Mutating a minibinder against a Desulfonema magnum response regulator

The target is a two-component system response regulator from Desulfonema magnum, or possibly one domain of it: MKMKKKIKILIAEDEAIIAMRMEMELKSLGYDVCKPVSTGKKVIKSAENDKPDIVLMDLHLVGKMPGIEAARTIWNNYKIPMIFMTGYQDEELMQKAMELNPVAYLIKPVEICEIEAAIDLAKEKLRIEN

The starting design is a 94-residue minibinder: DDDDDENDAIFEILEEVYEKLEKAFKDNPRFDDSDKPDAFLELLEEVVDEKGENNSPSFRRAERRILSPDFLREFYELFEFEIDLLEEEIRRNQ

Folding the sequences together gives this model.
């Protein structure tokens, strides 16, 4: 059996142009990409339904649910590796985020090469358990 | 919640234009630079017409926002970027 499974990435980002560009770039690099979601409630629903291998999560999503709360729910329920993005350093937010064992914690603006490196780290964690 | 519905409509319009572009490009990968603005507007009008059959207030707000000069410019730049990616994909697979 040839194991050519594409890594499936869920993007949570509230700015449509940015989310779409990330989706396009990641697809061009060979990843399977879920339709991006823009709120904490929707990222939880997509994590359950689409079963991504990695979640790329903006911690500052629109809507009533903070991104860190959505991330905590996803980690507690599904243990999906997460890569966090934030627009600025906030020591309290970072401490909460690190409790969720993220693969990486990136400061916006984030370049595609930084995302690739973080995904490679997540892939190594997944392969070690296999 | 009305803001969530408007944002959802914006995402849906962008995604559908992207899907139509991919289909059109795979069927006929002949895009001159001079053809891209007309192709973009034609696909956008098609998607807006299809989704506008519901004519909800949140869709109307999303439509107005998408058709604003600044958003259209950024959206068109993204459309060009996708075409570049599709051209590169064809080259790699040949």
């Amino acid at each position: 059996m040839k194991m050519k499974k594409k890594i499936k990435i869920l993007i949570a980002e509230d700015e449509a142009i940015i989310a779409m560009r990330m989706e396009m770039e990641l697809k061009s690099l060979g990843y399977d990409v879920c339709k991006p979601v823009s709120t904490g409630k929707k990222v939880i629903k997509s994590a359950e339904n689409d079963k991504p291998d990695i979640v790329l999560m903006d911690l500052h999503l629109v809507g009533k649910m903070p991104g860190i709360e959505a991330a905590r729910t996803i980690w507690n329920n599904y243990k999906i590796p997460m890569i966090f993005m934030t627009g600025y350093q906030d020591e309290e937010l970072m401490q909460k985020a690190m409790e969720l064992n993220p693969v990486a914690y990136l400061i916006k603006p984030v370049e595609i090469c930084e995302i690739e490196a973080a995904i490679d780290l997540a892939k190594e964690k997944l392969r070690i358990e296999n | 919640d009305d803001d969530d519905d408007e944002n959802d409509a914006i995402f849906e319009i962008l995604e559908e234009v992207y899907e139509k572009l991919e289909k059109a490009f795979k069927d006929n990968p002949r895009f001159d630079d001079s053809d891209k603005p007309d192709a973009f507007l034609e696909l956008l009008e098609e998607v807006v017409d299809e989704k506008g059959e519901n004519n909800s207030p949140s869709f109307r707000r999303a439509e107005r926002r998408i058709l604003s000069p600044d958003f259209l410019r950024e959206f068109y730049e993204l459309f060009e970027f996708e075409i570049d990616l599709l051209e590169e994909e064809i080259r790699r697979n040949q």

The site centers on a target helix that presents Ala16, Ile17, Ala19, Met20 and Met24, a greasy strip bordered by charged residues. Beside it lie loops carrying Asp14, Glu15, Ser38 and Thr39. The binder covers the strip with Phe11, Leu14 and Tyr18 from helix 1 and Phe71, Phe75, Leu78, Phe81, Glu82 and Leu85 from helix 4, while its Asp8 forms a salt bridge with target Lys42.

Every structure and effect on binding here is a computed prediction, presumably a sensible guess, and none has been measured. Each step makes one mutation in the incumbent, the best design so far, and is judged against it.

1. L14Y, in binder helix 1, underperforms in silico. Leu14 rests against target Ala16, Ile17 and Met20, whereas the tyrosine gives up Ala16 and Ile17 and lies on Met20 and Met24. Binder Glu15 and Tyr18 also lose touch with Met20. The ring is probably too bulky for the space that leucine fills, and Leu14 stays.

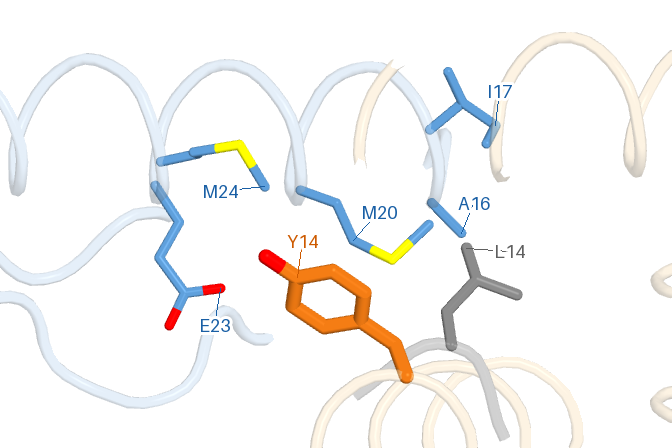
L14Y near target Ala16, Ile17, Met20 and Met24, with the old side chain in gray, the new one in orange and target residues in blue. Only one of the repeated predictions is pictured each time, with dashes for its possible hydrogen bonds; the description keeps to bonds found in a majority of the models.

2. N7F, earlier in helix 1, is favored by the calculation. Asn7 only grazes the target, but phenylalanine spreads across target Asp14, Glu15, Ala16, Ala19 and Ser38. Binder Ile10 now reaches Ala16, and Phe11 trades Ala16 and Ser38 for Met20. The ring seems to cover surface that the small amide leaves unused, and this design becomes the incumbent.

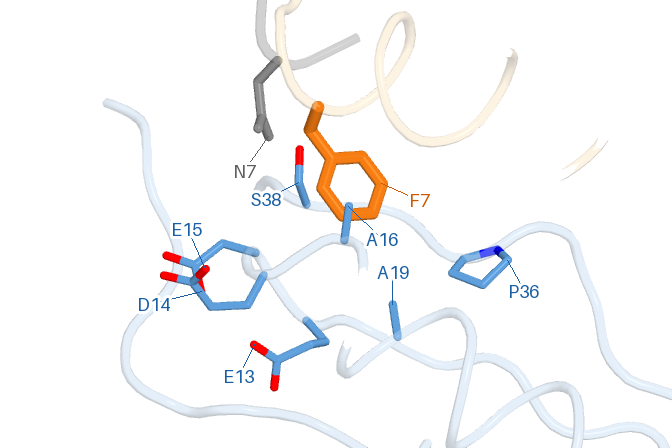
N7F with target Asp14, Glu15, Ala16, Ala19 and Ser38.

3. I10V is predicted to be neutral. Both side chains at this helix 1 position touch target Ala16, so the extra carbon of isoleucine appears to add little. The incumbent keeps Ile10.

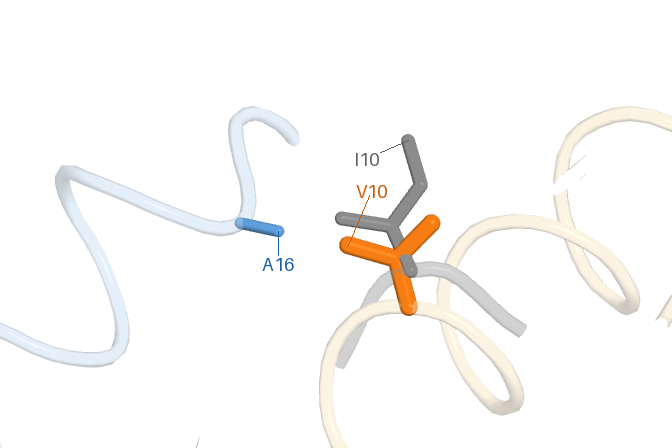
I10V beside target Ala16.

4. The calculation disfavors F75I, in binder helix 4. Isoleucine touches target Ile17 just as phenylalanine does, but the surroundings shift: binder Leu14 leaves Ala16 and Ile17, and Phe81 leaves Met24. Despite new contacts elsewhere, this suggests that the ring helps seat its neighbors. Phe75 is retained.

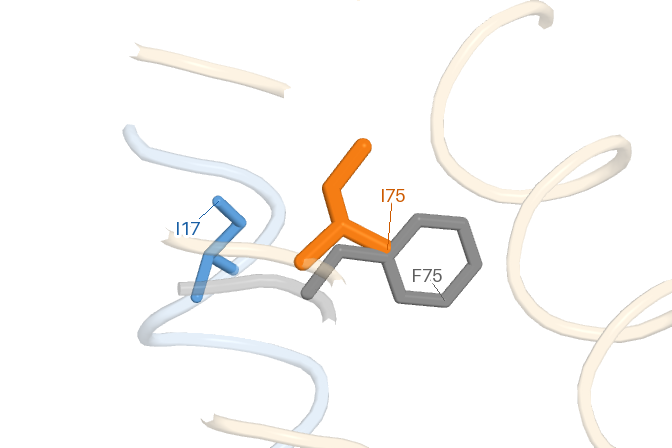
F75I beside target Ile17.

5. F7A is predicted to be deleterious. Alanine merely brushes target Ser38 and Val62, abandoning the patch around Asp14 and Ala16 that the ring covers. Binder Ile10 also comes off Ala16. A methyl group is presumably too short to reach this surface, so Phe7 remains.

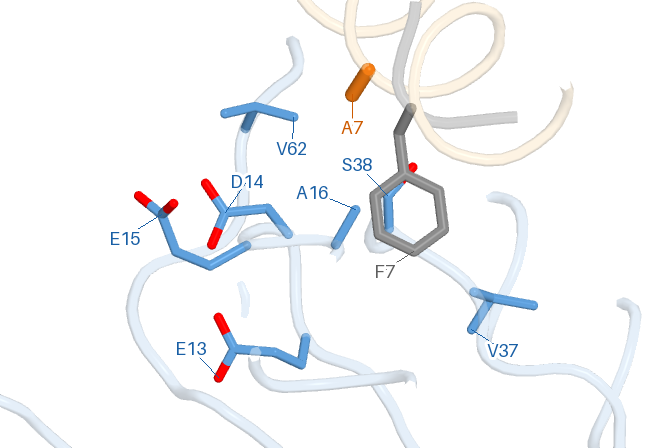
F7A with target Asp14, Glu15, Ala16, Ser38 and Val62.

6. F7Y underperforms the incumbent in silico. Tyrosine keeps target Asp14, Ala16 and Ser38, adds Val37 and hydrogen-bonds to the backbone of Glu13, but loses Glu15 and Ala19. Accommodating the hydroxyl may pull the ring from its better position, a cost that the new bond does not appear to repay. The mutation is dropped.

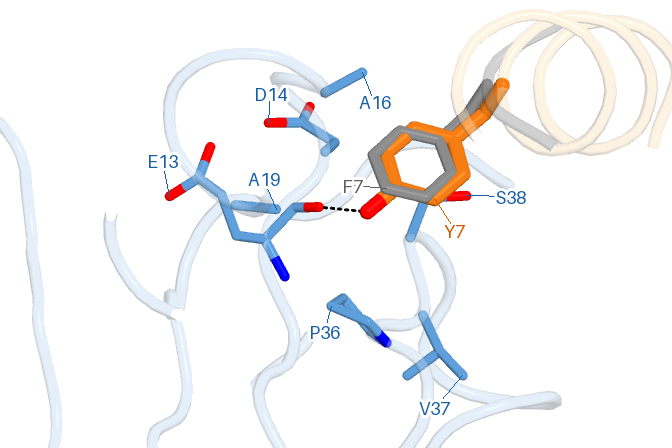
F7Y with target Glu13, Asp14, Ala16, Val37 and Ser38.

7. E74Y, in helix 4, is disfavored by the calculation. Glu74 hardly meets target Ile17, while tyrosine settles against it, and binder Phe11 gains Ala16. These added contacts do not explain the result. The incumbent keeps its glutamate.

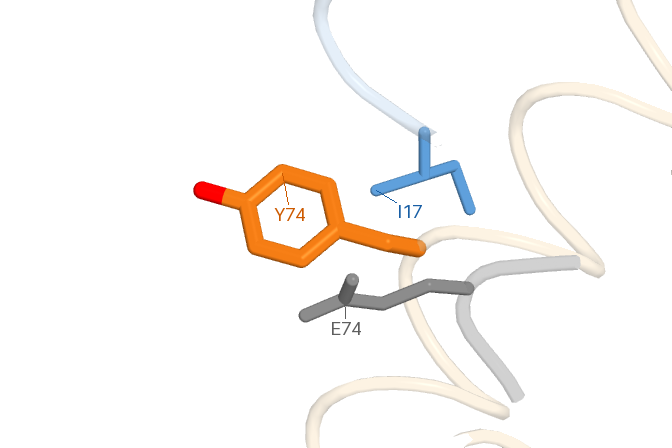
E74Y beside target Ile17.

8. F75R is predicted to be strongly deleterious. Arginine still touches target Ile17 and even forms a salt bridge with target Glu15, yet binder Leu78 loses both Met20 and Met24. A flexible, charged side chain is probably a poor substitute for a ring that supports the hydrophobic core of the interface. Phe75 stays.

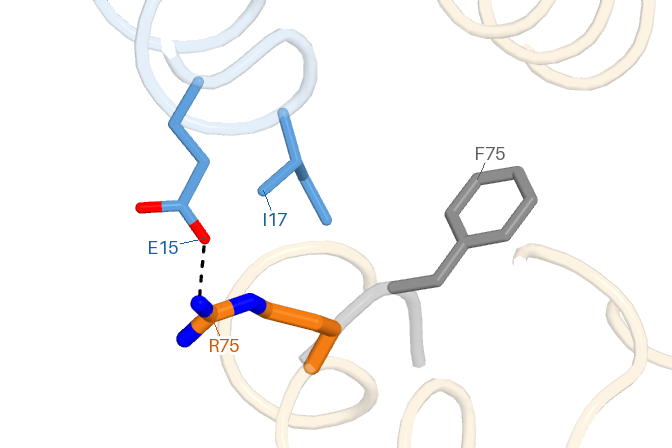
F75R with target Glu15 and Ile17, the old binder laid onto the new pose.

9. In silico, F7L underperforms. Of the target residues under the ring, leucine holds only Ser38. Binder Ile10 loses Ala16, and Phe11 moves from Met20 to Ala16. Hydrophobicity alone seems insufficient here without the breadth of a flat ring, and leucine is not adopted.

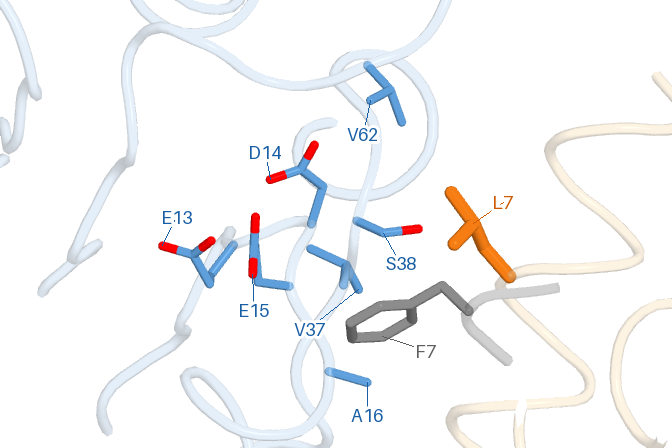
F7L with target Asp14, Glu15, Ala16 and Ser38.

10. The calculation disfavors F7S. Serine makes only glancing contact with target Asp14, Ser38 and Val62, much like the original asparagine. Although these neighbors are mostly polar, a small polar group apparently cannot replace the coverage given by Phe7, which remains.

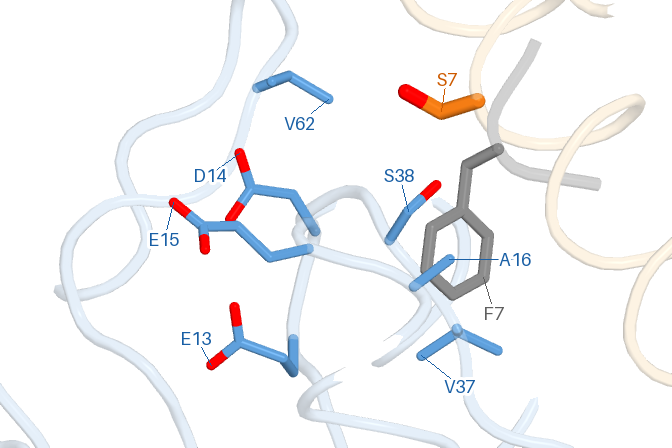
F7S with target Asp14, Ala16, Ser38 and Val62.

11. L78N, in helix 4, is predicted to be deleterious. Leu78 lies among target Ile17, Met20, Arg21 and Met24. Asparagine keeps Ile17 and makes a hydrogen bond involving backbone with Arg21, but releases both methionines, while binder Phe81 loses Met24 and Glu25. An amide is likely too polar for the middle of this greasy strip, so leucine is kept.

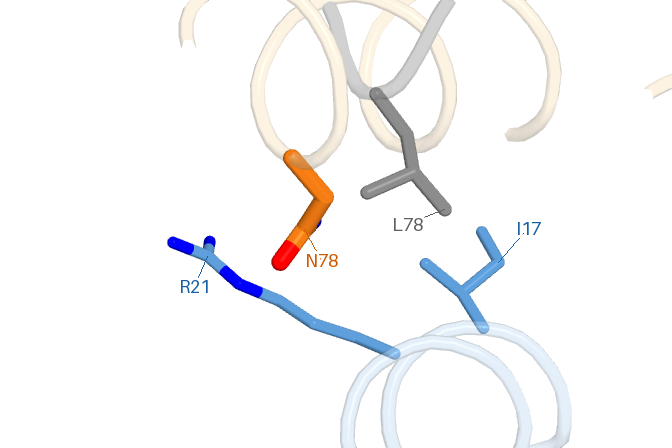
L78N with target Ile17 and Arg21, the old binder laid onto the new pose.

12. F11Y, in helix 1, outperforms the incumbent in silico. Tyrosine preserves the ring's contacts with target Ala19, Met20 and Pro36 and adds Ala16. It also hydrogen-bonds to Glu23 and to the backbone of Ala19 and Met20. Binder Phe7 loses Ala19 and Tyr18 loses Met20, but here the hydroxyl seems to find partners without displacing its own ring. Tyr11 is carried forward.

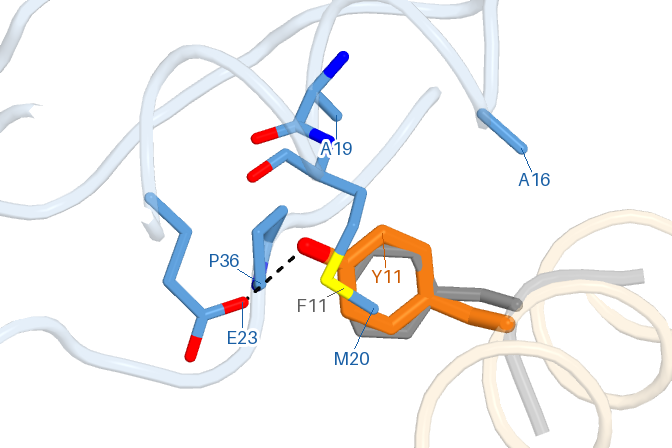
F11Y with target Ala16, Ala19, Met20, Glu23 and Pro36.

13. D4E, near the start of helix 1, is predicted to be beneficial. Like aspartate, glutamate lies against target Thr39 and Lys42 and hydrogen-bonds to Thr39, but it lacks the bond to Ser38 and the salt bridge with Lys42. Binder Tyr11 also loses its bond to Ala19, while Tyr18 and Leu85 gain Met20 and Met24, respectively. The local contacts do not account for the gain, though the longer side chain may let the binder settle better on the methionines. Glu4 joins the incumbent.

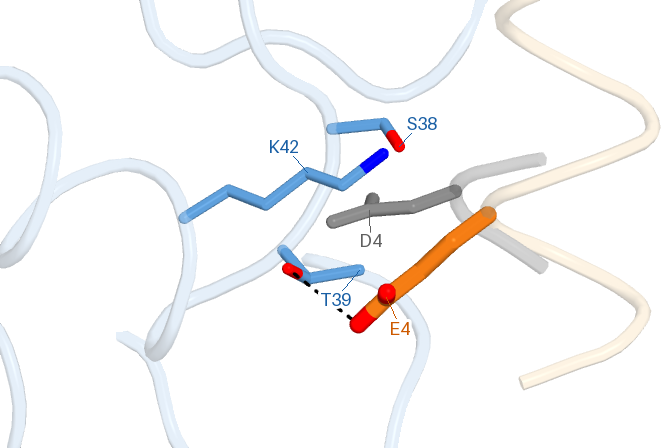
D4E with target Ser38, Thr39 and Lys42.

14. I90V, late in helix 4, is disfavored by the calculation. Neither residue has lasting contact with the target. Elsewhere, binder Glu4 loses its bond to target Thr39, Tyr18 leaves Met20, and Leu78 exchanges Ile17 for Met24. Any effect is presumably indirect, perhaps through the binder's own packing. Ile90 stays.

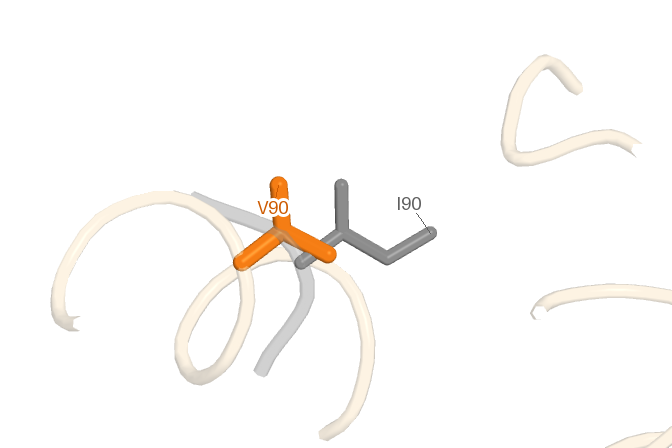
I90V, with no target residue close enough to draw.

15. Y18L, in helix 1, makes no appreciable difference in silico. Leucine touches target Met20 and Met24 just as tyrosine does, which suggests that this position needs nonpolar bulk more than a ring or hydroxyl. With no advantage to the change, Tyr18 is retained.

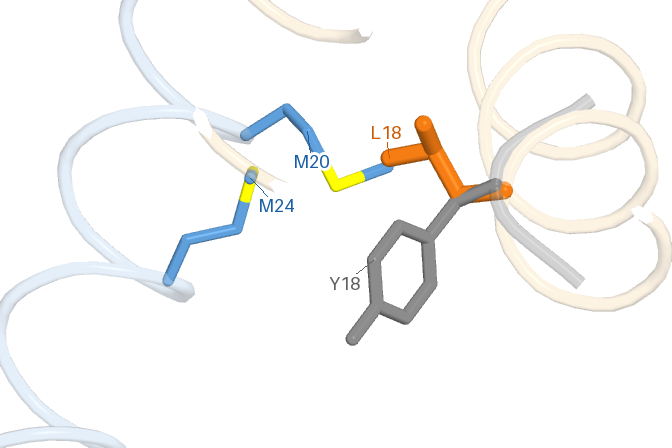
Y18L with target Met20 and Met24.

16. A39V, in binder helix 2, underperforms in silico. The position stays clear of the target with either side chain. Binder Leu78 and Phe81 gain target Met24, while Glu4 loses its bond to target Thr39. Valine suits helices less well than alanine and might disturb the fold, but the contacts leave the cause open. Alanine is kept.

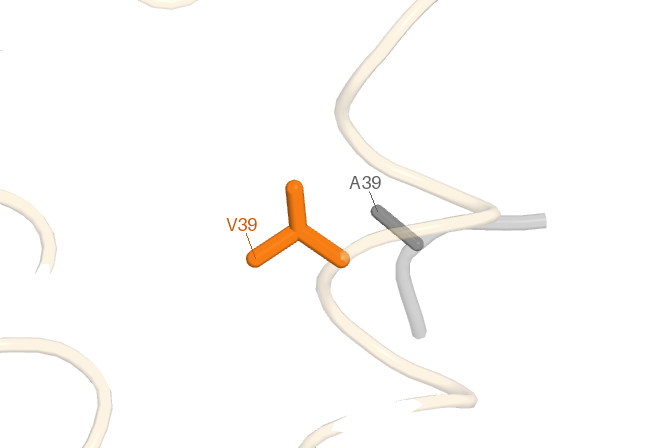
A39V, with no target residue near enough to show.

17. The calculation strongly disfavors E77N, in helix 4. Neither side chain steadily touches the target. Binder Glu4 again loses its bond to target Thr39, but Phe81 gains Met24 and binder Glu15 moves away from the like-charged target Glu23. These shifts do not explain so large a drop; asparagine's poor helix propensity is one possibility. Glu77 remains.

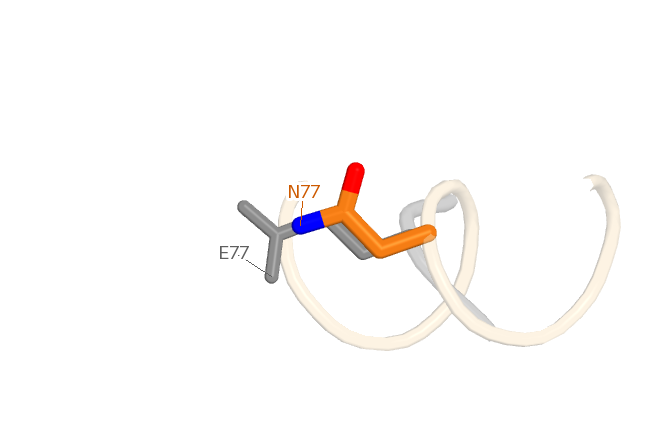
E77N, with no target residue within drawing distance.

18. F75I, now made in the incumbent carrying Glu4 and Tyr11, is predicted to be strongly deleterious. Phe75 only skims target Ile17 here, whereas isoleucine presses against it, and binder Arg65 gains a salt bridge with target Glu15. Yet binder Leu14 loses Ala16 and Ile17, as in step 4, and Tyr18 loses Met20. The repetition suggests that Phe75 matters mainly by holding other residues in place, and it is kept.

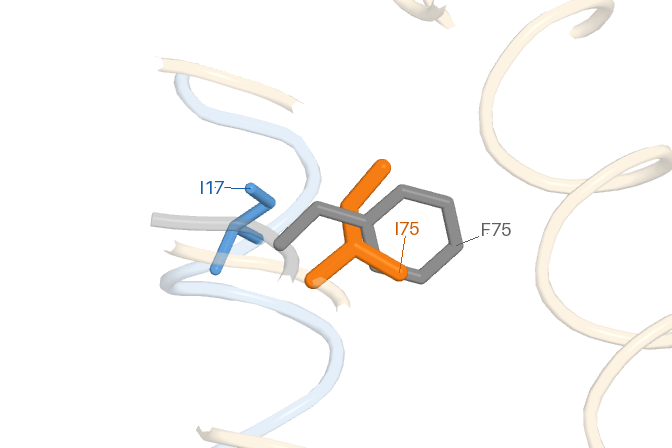
F75I beside target Ile17.

The best design overall is the incumbent from step 13, carrying D4E, N7F and F11Y. It far outperforms the start in silico, and its interface is predicted with confidence: DDDEDEFDAIYEILEEVYEKLEKAFKDNPRFDDSDKPDAFLELLEEVVDEKGENNSPSFRRAERRILSPDFLREFYELFEFEIDLLEEEIRRNQ

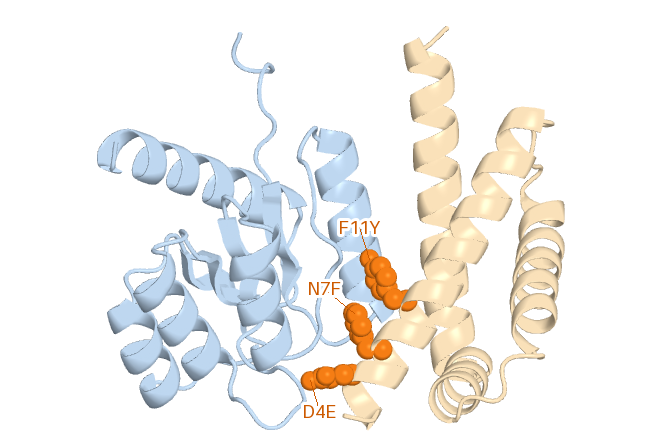
The final complex, with the target in pale blue, the binder in pale orange and the side chains that differ from the start as orange spheres.

For this target, the predictions favor a hydrophobic face laid over its Ala16, Ile17, Met20 and Met24. On the binder, that means leucine at 14 and 78, where tyrosine and asparagine respectively fare worse, and phenylalanine at 75, apparently as support. Position 18 accepts tyrosine or leucine, and position 10 isoleucine or valine. Binder Phe71, Phe81, Glu82 and Leu85 extend the modelled interface, and Asp8 pairs with target Lys42, though none of these is tested by mutation.

Toward the target's loops, the predictions favor phenylalanine at binder position 7, covering target Asp14, Ala16 and Ser38, over smaller residues or tyrosine. They favor tyrosine at 11, where it can hydrogen-bond to target Glu23 and nearby backbone, and glutamate over aspartate at 4, beside target Thr39 and Lys42.

The calculations argue against trading hydrophobic packing for an isolated hydrogen bond or salt bridge, and against assuming that an added contact helps, as tyrosine at binder position 74 shows. They also favor keeping binder Ala39, Glu77 and Ile90, even though these make no steady contact with the target.